Some binding sites are greasy, some are polar, and this one is both at once. The target is a putative orfan protein from Tupanvirus, mostly helical where the binder sits. Its surface there mixes large aromatic side chains with aspartates, asparagines and exposed loop backbone. A binder has to bury the rings without stranding the polar groups beside them. The binder here is a 94-residue minibinder that lays several helices across that surface. The structures and the effects of every swap come from computation on modeled interfaces, not from experiment.

The target, which may be one domain of a longer protein: MSDSLSTSPTQDNIERDCYGNPLNWKIEAHEMDRWNYLAGKFDNISDIISNKQQPLDSDLFNLDEIVEFLTLWYRRKPSIEFAKCVLGYFNRGDNDILYK

The starting binder: PSFKDVFNMDVAEQAKFFRERLKKDAEILDKAKEILREDPSPENMEQIRRIVGQILFMANEVAKRFPNDEEIQALAKEVRERVAEVRELLEELQ

Predicted complex (target, then binder):
């Protein structure tokens, strides 16, 4: 049915591997504040076990934050279904059926 | 270097960072099992479920990005195995 390419099939501002992952992960100036917040939030969760701290409600991701994180991570907007799956991993520790 | 800086690293630096992150994550999962055996409070169990999910996400994403890096592949597999162990312990404690 539809063309897999939407607008400029020969144009790609981001060099990617054969799976679509960006090869040069460079945060643009307008993205820096949001990336620092999201990446710091991700790192804070990892440090909590090492320091035996209690998590704050602000340590949880909401769906919009997951969409932003994944958009920066892949340089493409994720499907809502994938974003909801990742939200479950991050906030609840859901089982990863996609990787079985 | 920290995870905030990963997008400013070249590919070789990223691979080195993620090898060290995967090793740390495996150690965190071993500590998580120790915590669950000593203090399986609902608060600790919920916290560990979240961290396990984030660690699993990172391991799988890194393995996809470095498919030909044998050390990353082995470390990601090791992390996934420890995730399964922590989840089995969580299920037993419920």
């Amino acid at each position: 049915m539809s063309d897999s390419l939407s607008t400029s099939p020969t144009q790609d501002n981001i060099e990617r591997d054969c799976y679509g992952n960006p090869l040069n992960w460079k945060i643009e100036a307008h993205e820096m504040d949001r990336w620092n917040y999201l990446a710091g939030k991700f790192d804070n969760i990892s440090d909590i076990i090492s320091n035996k701290q209690q998590p704050l409600d602000s340590d949880l991701f909401n769906l919009d934050e997951i969409v932003e994180f994944l958009t920066l991570w892949y340089r493409r907007k994720p499907s809502i279904e994938f974003a909801k799956c990742v939200l479950g991993y991050f906030n609840r520790g859901d089982n990863d059926i996609l990787y079985k | 270097p920290s995870f905030k800086d990963v997008f400013n690293m070249d590919v070789a630096e990223q691979a080195k960072f993620f090898r060290e992150r995967l090793k740390k994550d495996a150690e965190i999962l071993d500590k998580a099992k120790e915590i669950l055996r000593e203090d399986p409070s609902p608060e600790n169990m919920e916290q560990i479920r979240r961290i396990v999910g984030q660690i699993l996400f990172m391991a799988n994403e890194v393995a996809k990005r470095f498919p030909n890096d044998e050390e990353i592949q082995a470390l990601a597999k090791e992390v996934r195995e420890r995730v399964a162990e922590v989840r089995e312990l969580l299920e037993e404690l419920q």

The starting design is the first running best. Each mutant is compared with the running best at that moment, and its swaps are kept only if it takes over that place.

## Arg50 to Thr with Gln54 to Ile

Computed for Arg50 to Thr plus Gln54 to Ile: weaker binding to the target. The running best stays as it is. Both binder residues sit on helix 3. Arg50 packs against the target's Leu60 and Asn91 and hydrogen-bonds to the backbone of Asn91; Thr50 keeps the hydrogen bond but loses the packing. Gln54 packs on target Phe42, Ile45 and Phe90 and bonds to the backbone of Phe90. Ile54 touches more hydrophobic surface, adding Leu60 and Phe61, but cannot make that bond. The lost polar contact may outweigh the extra grease, though the pair can't be separated here.

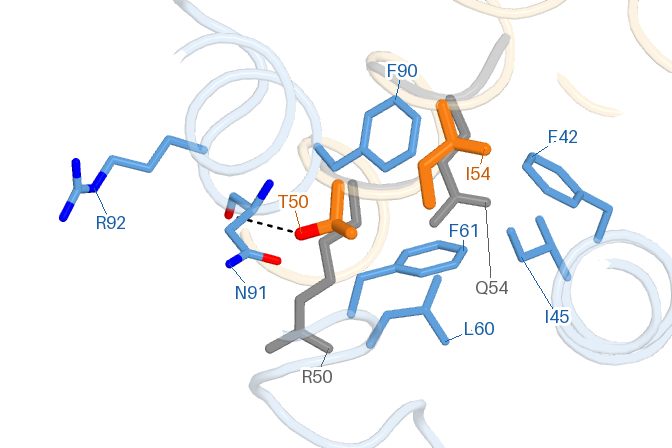
Close-up of Arg50 to Thr and Gln54 to Ile, with the old side chains in gray, the new ones in orange, and the target's Phe42, Ile45, Leu60, Phe61, Phe90, Asn91 and Arg92 in blue. Throughout, dashed lines are the polar contacts of just the one model drawn; the text goes by what most predictions agree on, which may be fewer bonds.

## Ile51 to Ala

Ile51 to Ala — the model's call: better. This mutant becomes the running best, so Ala51 is carried forward. Ile51, on helix 3 of the binder, packs against the target's Ile45 and Ile49. Ala51 is much smaller and keeps only Ile49, and the binder's Ile35 also lets go of Ile49. Fewer contacts with a better prediction suggests that the larger side chain is crowded here, and that trimming it lets the helix settle.

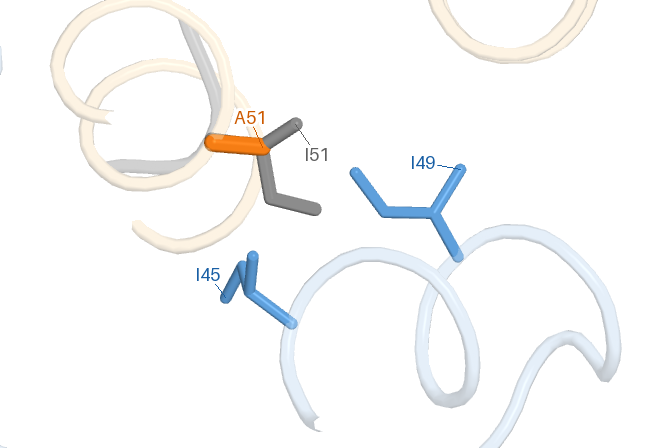
Close-up of Ile51 to Ala, with the target's Ile45 and Ile49.

## Lys31 to Glu with Glu61 to Ser

When Lys31 to Glu and Glu61 to Ser are modeled together, the complex with the target is predicted to be essentially unaffected. Neither swap is kept. Lys31, on helix 2, only grazes the target's Ile49 and Ser50, and Glu31 does the same. Glu61, on helix 3, hydrogen-bonds to target Trp73, Tyr74 and Tyr99 and packs on the first two. Ser61 is shorter: it keeps the bonds to Trp73 and Tyr74 but loses the packing and Tyr99. A small polar group that still bonds to both may be enough in this setting.

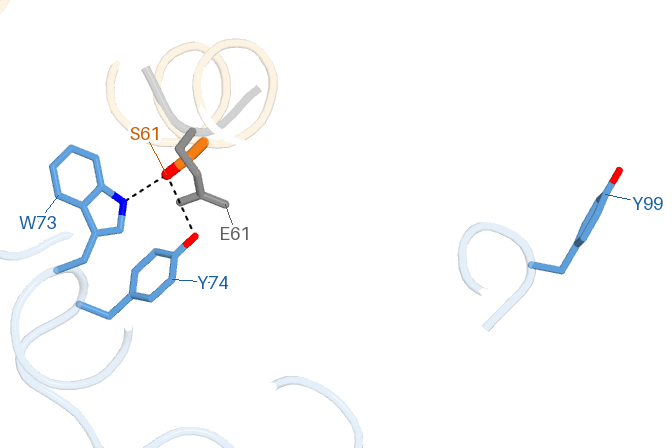
Close-up of Glu61 to Ser, with the target's Trp73, Tyr74 and Tyr99.

## Gln54 to Thr

Gln54 to Thr is predicted to weaken binding, so Gln54 stays. Thr54 still packs on the target's Phe42, Ile45 and Phe90, just as Gln54 does. What disappears is the hydrogen bond from the glutamine side chain to the backbone of Phe90. Thr is shorter, and losing that reach is a plausible reason for the poorer prediction.

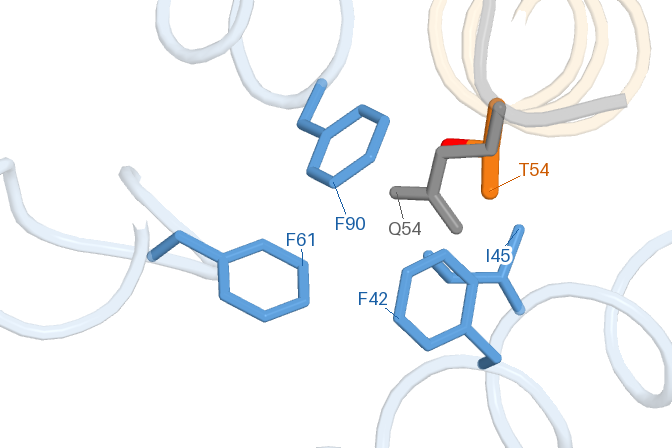
Close-up of Gln54 to Thr, with the target's Phe42, Ile45, Phe61 and Phe90.

## Arg49 to Tyr

The Arg49 to Tyr variant looks like a worse binder than the running best, according to the model. Arg49 stays. On helix 3, it only brushes the target's Arg92 and Gly93, while Tyr49 packs properly on Arg92. That local gain doesn't explain the result. The losses are elsewhere: the binder's Phe57 no longer packs on target Val86, and its Arg87 gives up a hydrogen bond to the backbone of Asp94. The bulkier ring may disturb its surroundings.

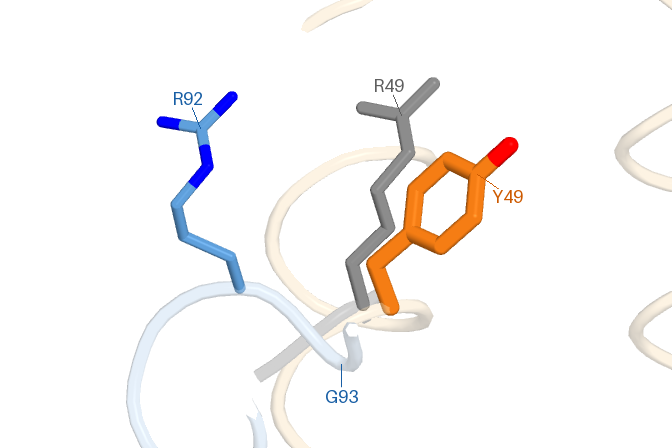
Close-up of Arg49 to Tyr, with the target's Arg92 and Gly93.

## Val6 to Ala with Gly53 to Val

Computed for Val6 to Ala plus Gly53 to Val: far weaker binding to the target. Neither is kept. Val6, on helix 1, lightly touches the target's Trp35, and Gly53, on helix 3, sits close to Tyr89 and Gly93. The model can't place this mutant reliably on the target, so there are no new contacts to read. Glycine has no side chain, so valine adds bulk at a close approach, which may be the problem. The Val6 swap can't be cleared, though.

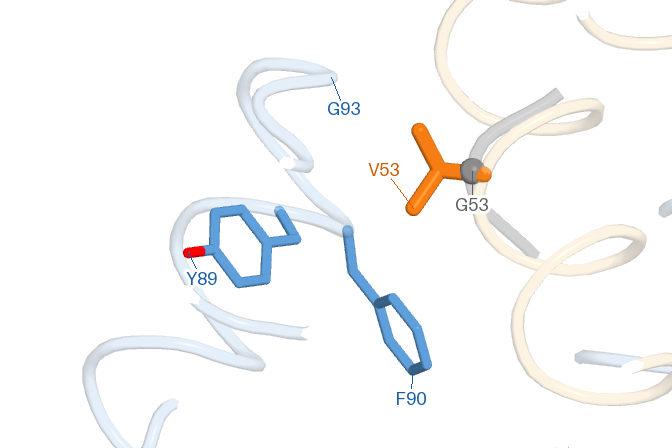
Close-up of Gly53 to Val, with the target's Tyr89, Phe90 and Gly93.

## Glu43 to Asp with Arg50 to Lys

Glu43 to Asp plus Arg50 to Lys — the model's call: worse. Both original residues stay. Glu43, at the helix 3 edge, scarcely meets the target's Gln54, and Asp43 is no different. Lys50 keeps the positive charge and, like Arg50, packs on target Leu60 and Asn91. The direct contacts therefore explain little. The binder's Gln54 does lose its hydrogen bond to the backbone of target Phe90, which may contribute.

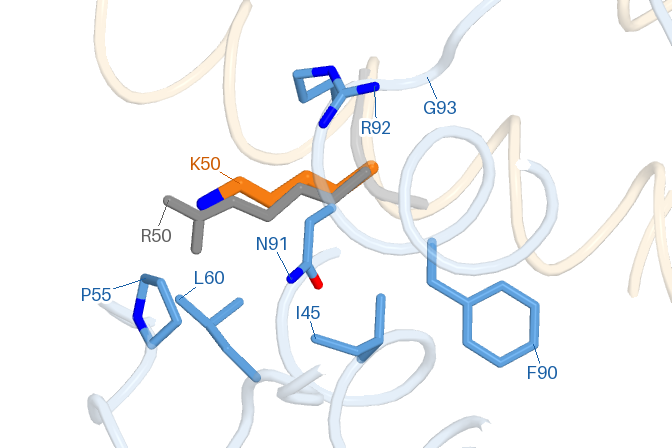
Close-up of Arg50 to Lys, with the target's Ile45, Pro55, Leu60, Phe90, Asn91, Arg92 and Gly93.

## Gln54 to Thr with Leu56 to Asp

When Gln54 to Thr and Leu56 to Asp are modeled together, the complex with the target is predicted to be stabilized. This mutant is the new running best, so Thr54 and Asp56 join Ala51. Thr54 again gives up the backbone bond to target Phe90, but keeps its packing and now hydrogen-bonds to Ser46. Leu56 packs on the target's Tyr89, and so does Asp56. Since Gln54 to Thr alone is predicted to hurt, the gain must depend on Asp56 or on the pairing. The contacts don't show why, and Asp56 is not tried alone.

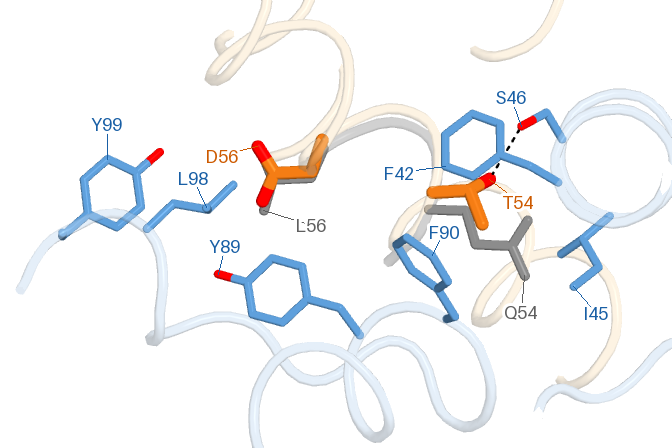
Close-up of Gln54 to Thr and Leu56 to Asp, with the target's Phe42, Ile45, Ser46, Tyr89, Phe90, Leu98 and Tyr99.

## Phe7 to Met with Arg21 to Asn

Phe7 to Met plus Arg21 to Asn is predicted to weaken binding severely, and neither is kept. Phe7, on helix 1, sits among the target's Trp25, Ile27, Trp35 and Trp73. Arg21, on helix 2, forms a salt bridge with target Asp43. The model finds no dependable placement for the mutant. Met is greasy but has no aromatic ring, and Asn has no charge to offer Asp43, so either loss could matter.

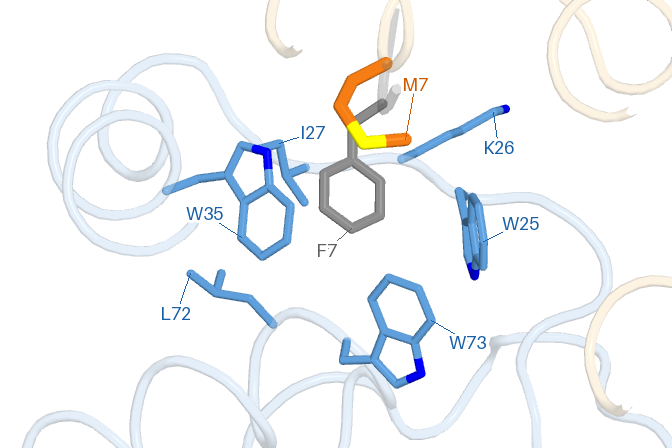
Close-up of Phe7 to Met, with the variant laid onto the earlier design's pose and the target's Trp25, Lys26, Ile27, Trp35, Leu72 and Trp73 shown.

## Glu43 to Arg with Glu61 to Ser

The Glu43 to Arg plus Glu61 to Ser variant looks like a worse binder than the running best in the model's ranking. Both glutamates stay. Arg43 still packs on the target's Gln54. Ser61 keeps hydrogen bonds to target Trp73 and Tyr74 but loses the packing of the longer Glu61. Meanwhile, the binder's Thr54 loses its bond to target Ser46. The smaller side chain at 61 may cost something here, but this pair alone can't show it.

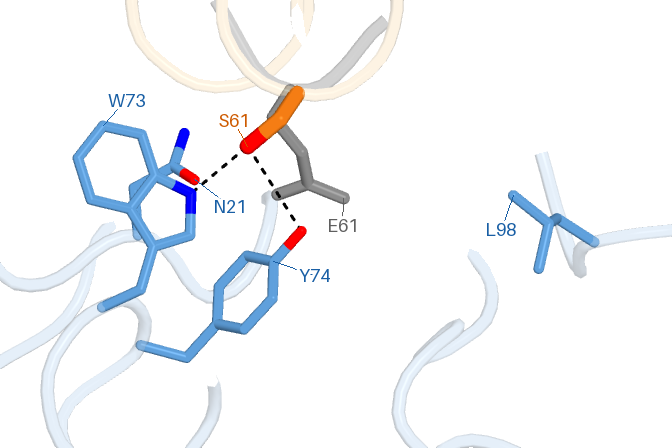
Close-up of Glu61 to Ser, with the target's Asn21, Trp73, Tyr74 and Leu98.

## Ala51 to Ile

Computed for Ala51 to Ile: far weaker binding to the target. Ala51 stays. This swap restores the starting residue, now beside Thr54 and Asp56. Ala51 packs on the target's Ser46; Ile51 packs on Ile45 and Ile49 instead. Around it, the binder's Thr54 loses its hydrogen bond to Ser46 and Arg50 stops packing on Leu60. Greasy contact increases, yet the prediction drops sharply, again consistent with too much bulk at this position.

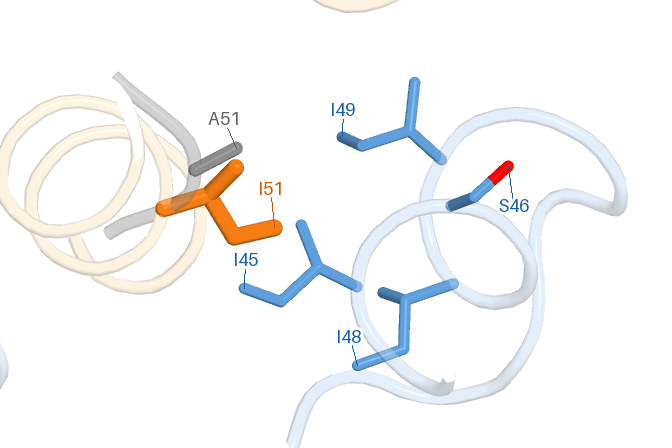
Close-up of Ala51 to Ile, with the target's Ile45, Ser46, Ile48 and Ile49.

## Glu43 to Arg

Glu43 to Arg — the model's call: no real difference. The running best keeps Glu43. Where Glu43 simply packs on the target's Gln54, Arg43 also hydrogen-bonds to that side chain and to the backbone of Gln53 and Gln54. The new bonds bring no predicted gain, perhaps because a charged side chain pays to give up water. The neutral result also points to Glu61 to Ser, or the combination, as the source of the earlier double mutant's loss.

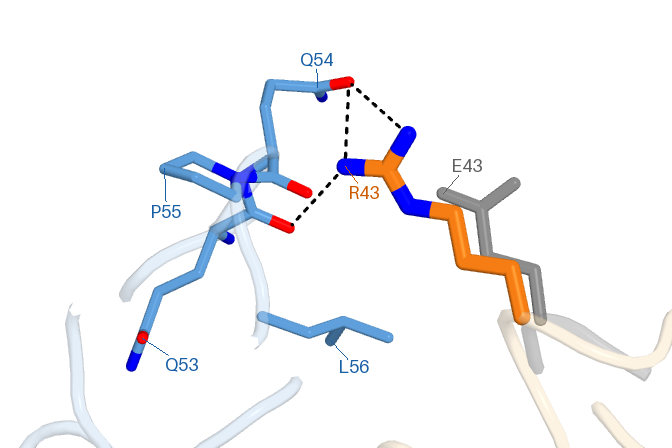
Close-up of Glu43 to Arg, with the target's Gln53, Gln54, Pro55 and Leu56.

## Glu61 to Met

When Glu61 to Met is modeled, the complex with the target is predicted to be strongly destabilized. Glu61 stays. It both packs on and hydrogen-bonds to the target's Trp73 and Tyr74. Met61 packs on Phe69 and Trp73 but can't form those bonds, which probably leaves polar groups unsatisfied. A salt bridge between the binder's Lys24 and target Asp47 also disappears.

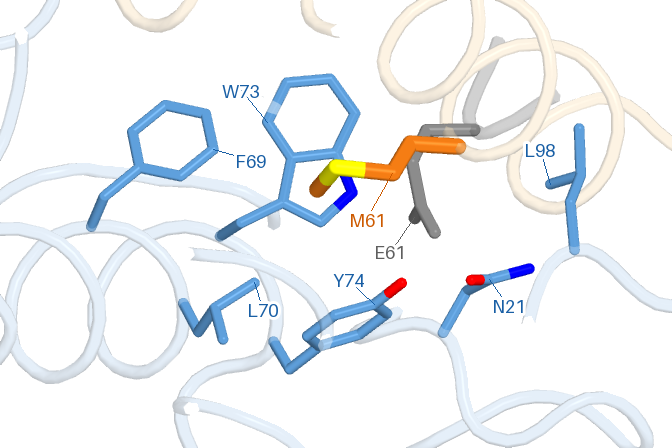
Close-up of Glu61 to Met, with the target's Asn21, Phe69, Leu70, Trp73, Tyr74 and Leu98.

## Arg87 to Val

Arg87 to Val is predicted to weaken binding, and Arg87 is retained. On helix 4, it hydrogen-bonds to the backbone of target Asp94 and packs on Asn95. Val87 only skims Asn95. A short, greasy side chain can't replace the bond, and this polar loop seems to offer it little in return.

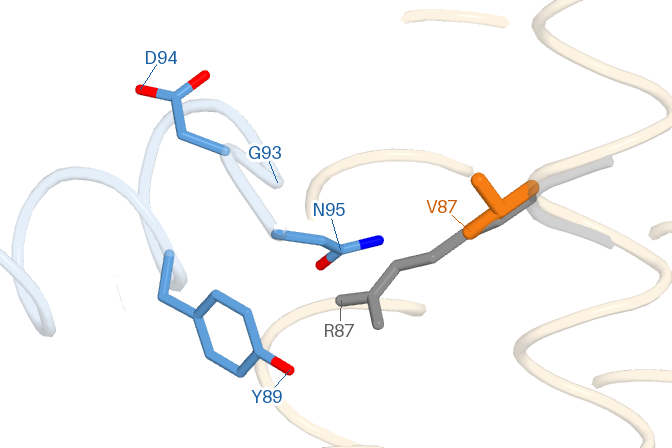
Close-up of Arg87 to Val, with the target's Tyr89, Gly93, Asp94 and Asn95.

## Phe18 to Trp

The Phe18 to Trp variant looks like a far worse binder than the running best, as modeled. Phe18 stays. On helix 2, it packs on the target's Trp25. With Trp18 the model no longer settles on a trustworthy placement. Both residues are aromatic, so the larger size of Trp is the likelier trouble.

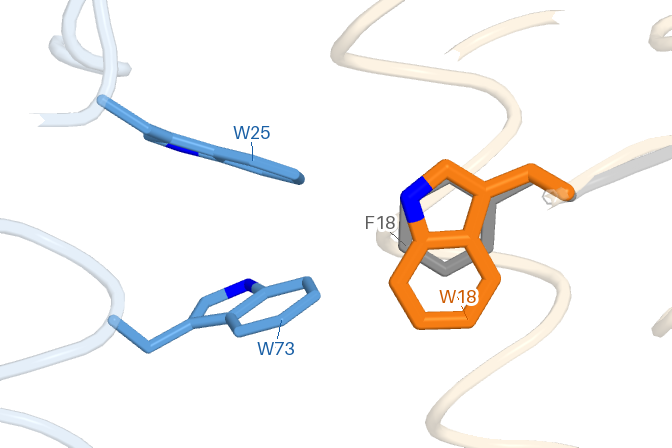
Close-up of Phe18 to Trp, with the variant laid onto the earlier design's pose and the target's Trp25 and Trp73 shown.

## Gln47 to Asn with Gly53 to Ser

Computed for Gln47 to Asn plus Gly53 to Ser: far weaker binding to the target. Neither is kept. Gln47, on helix 3, packs on the target's Ile48 and Pro55 and hydrogen-bonds to the backbone of Gln53. Asn47 is shorter; it keeps the packing but loses the bond. Ser53 gains packing on target Tyr89. Lost reach at 47 and added bulk at 53 are both plausible causes, and the pair doesn't separate them.

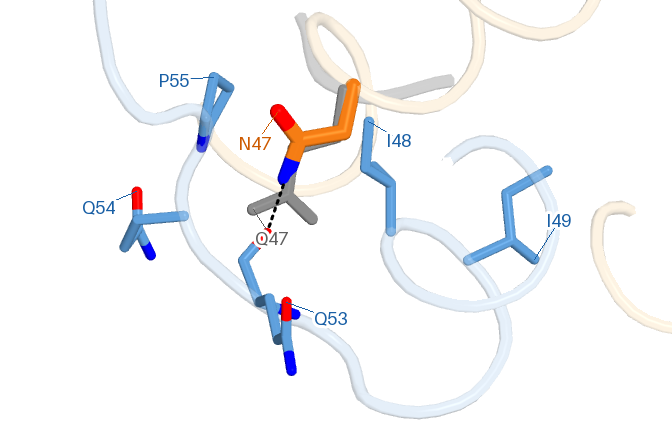
Close-up of Gln47 to Asn, with the target's Ile48, Ile49, Gln53, Gln54 and Pro55.

## Phe7 to Arg with Arg65 to Met

Phe7 to Arg plus Arg65 to Met — the model's call: far worse. Both original residues stay. Arg7 still packs on the target's Ile27, Trp35 and Trp73 and gains a bond to the backbone of Trp73, but loses Trp25. On helix 3, Arg65 packs on Trp25 and Trp73 and bonds to the backbone of Trp73; Met65 barely meets Asn21 and Trp73. Placing charge in an aromatic pocket while removing a useful arginine nearby may hurt twice, but the shares are unknown.

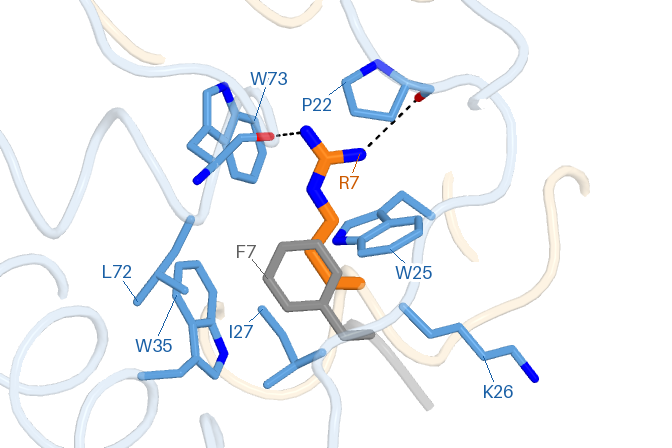
Close-up of Phe7 to Arg, with the target's Pro22, Trp25, Lys26, Ile27, Trp35, Leu72 and Trp73.

## Glu43 to Tyr with Thr54 to Tyr

When Glu43 to Tyr and Thr54 to Tyr are modeled together, the complex with the target is predicted to be destabilized. Neither is kept. Tyr43 packs on the target's Gln54, as Glu43 does. Tyr54 holds Phe42, Ile45 and Phe90 and adds Phe61, but loses the hydrogen bond that Thr54 makes to Ser46. The much larger ring may fit poorly beside the helix, although the two swaps arrive together.

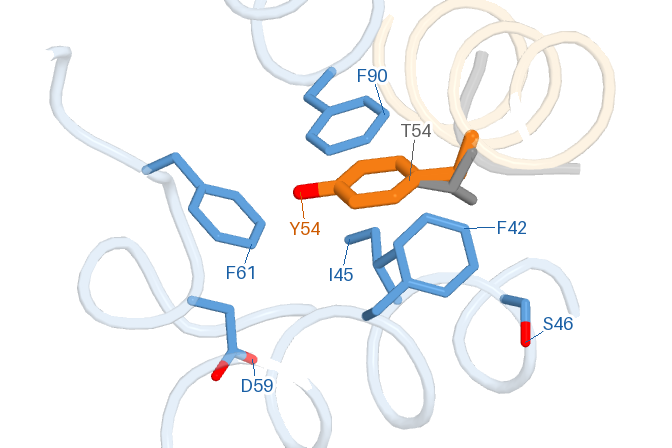
Close-up of Thr54 to Tyr, with the target's Phe42, Ile45, Ser46, Asp59, Phe61 and Phe90.

## The final design

The overall best is the mutant that introduces Thr54 and Asp56 on top of Ala51. With just those three changes, it is predicted to bind far better than the starting design.

The final binder: PSFKDVFNMDVAEQAKFFRERLKKDAEILDKAKEILREDPSPENMEQIRRAVGTIDFMANEVAKRFPNDEEIQALAKEVRERVAEVRELLEELQ

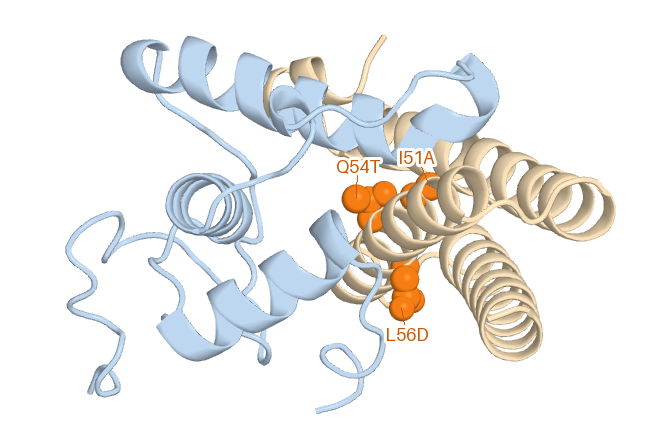
The whole final complex, with the target in pale blue, the binder in pale orange, and the side chains that differ from the start as orange spheres.

## What this target wants from a binder

The predictions favor an aromatic anchor at the target's tryptophans. Phe7 sits among Trp25, Ile27, Trp35 and Trp73, and both mutants that replace it fare far worse, though each carries a second swap. Phe18 against Trp25 is clearer: alone, even the change to Trp is predicted to be very costly.

Beside those rings, the binder needs polar side chains. Position 61 should be able to hydrogen-bond to Trp73 and Tyr74. Glu is the safest choice, Ser gives mixed results in double mutants, and Met is predicted to be poor. Arg87 is worth keeping for the Asp94 loop. Arg65 near Trp73, Arg21 opposite Asp43 and Gln47 near Gln53 make sensible contacts, but their swaps are tested only in pairs.

On helix 3, small is favored at position 51: Ala beats Ile in both directions. Gly53 is probably best left alone, since both mutants that enlarge it do far worse, again with partners. Thr54 works alongside Asp56, but not with Leu56, so those two are best treated as a unit.

The main thing to avoid is chasing contact for its own sake. Ile51, Tyr49 and Met61 all gain some greasy or aromatic packing and are all predicted to bind less well. Position 43 is more forgiving: Arg there adds hydrogen bonds without a predicted benefit. Here, fit and satisfied polar groups seem to count for more than the amount of surface touched.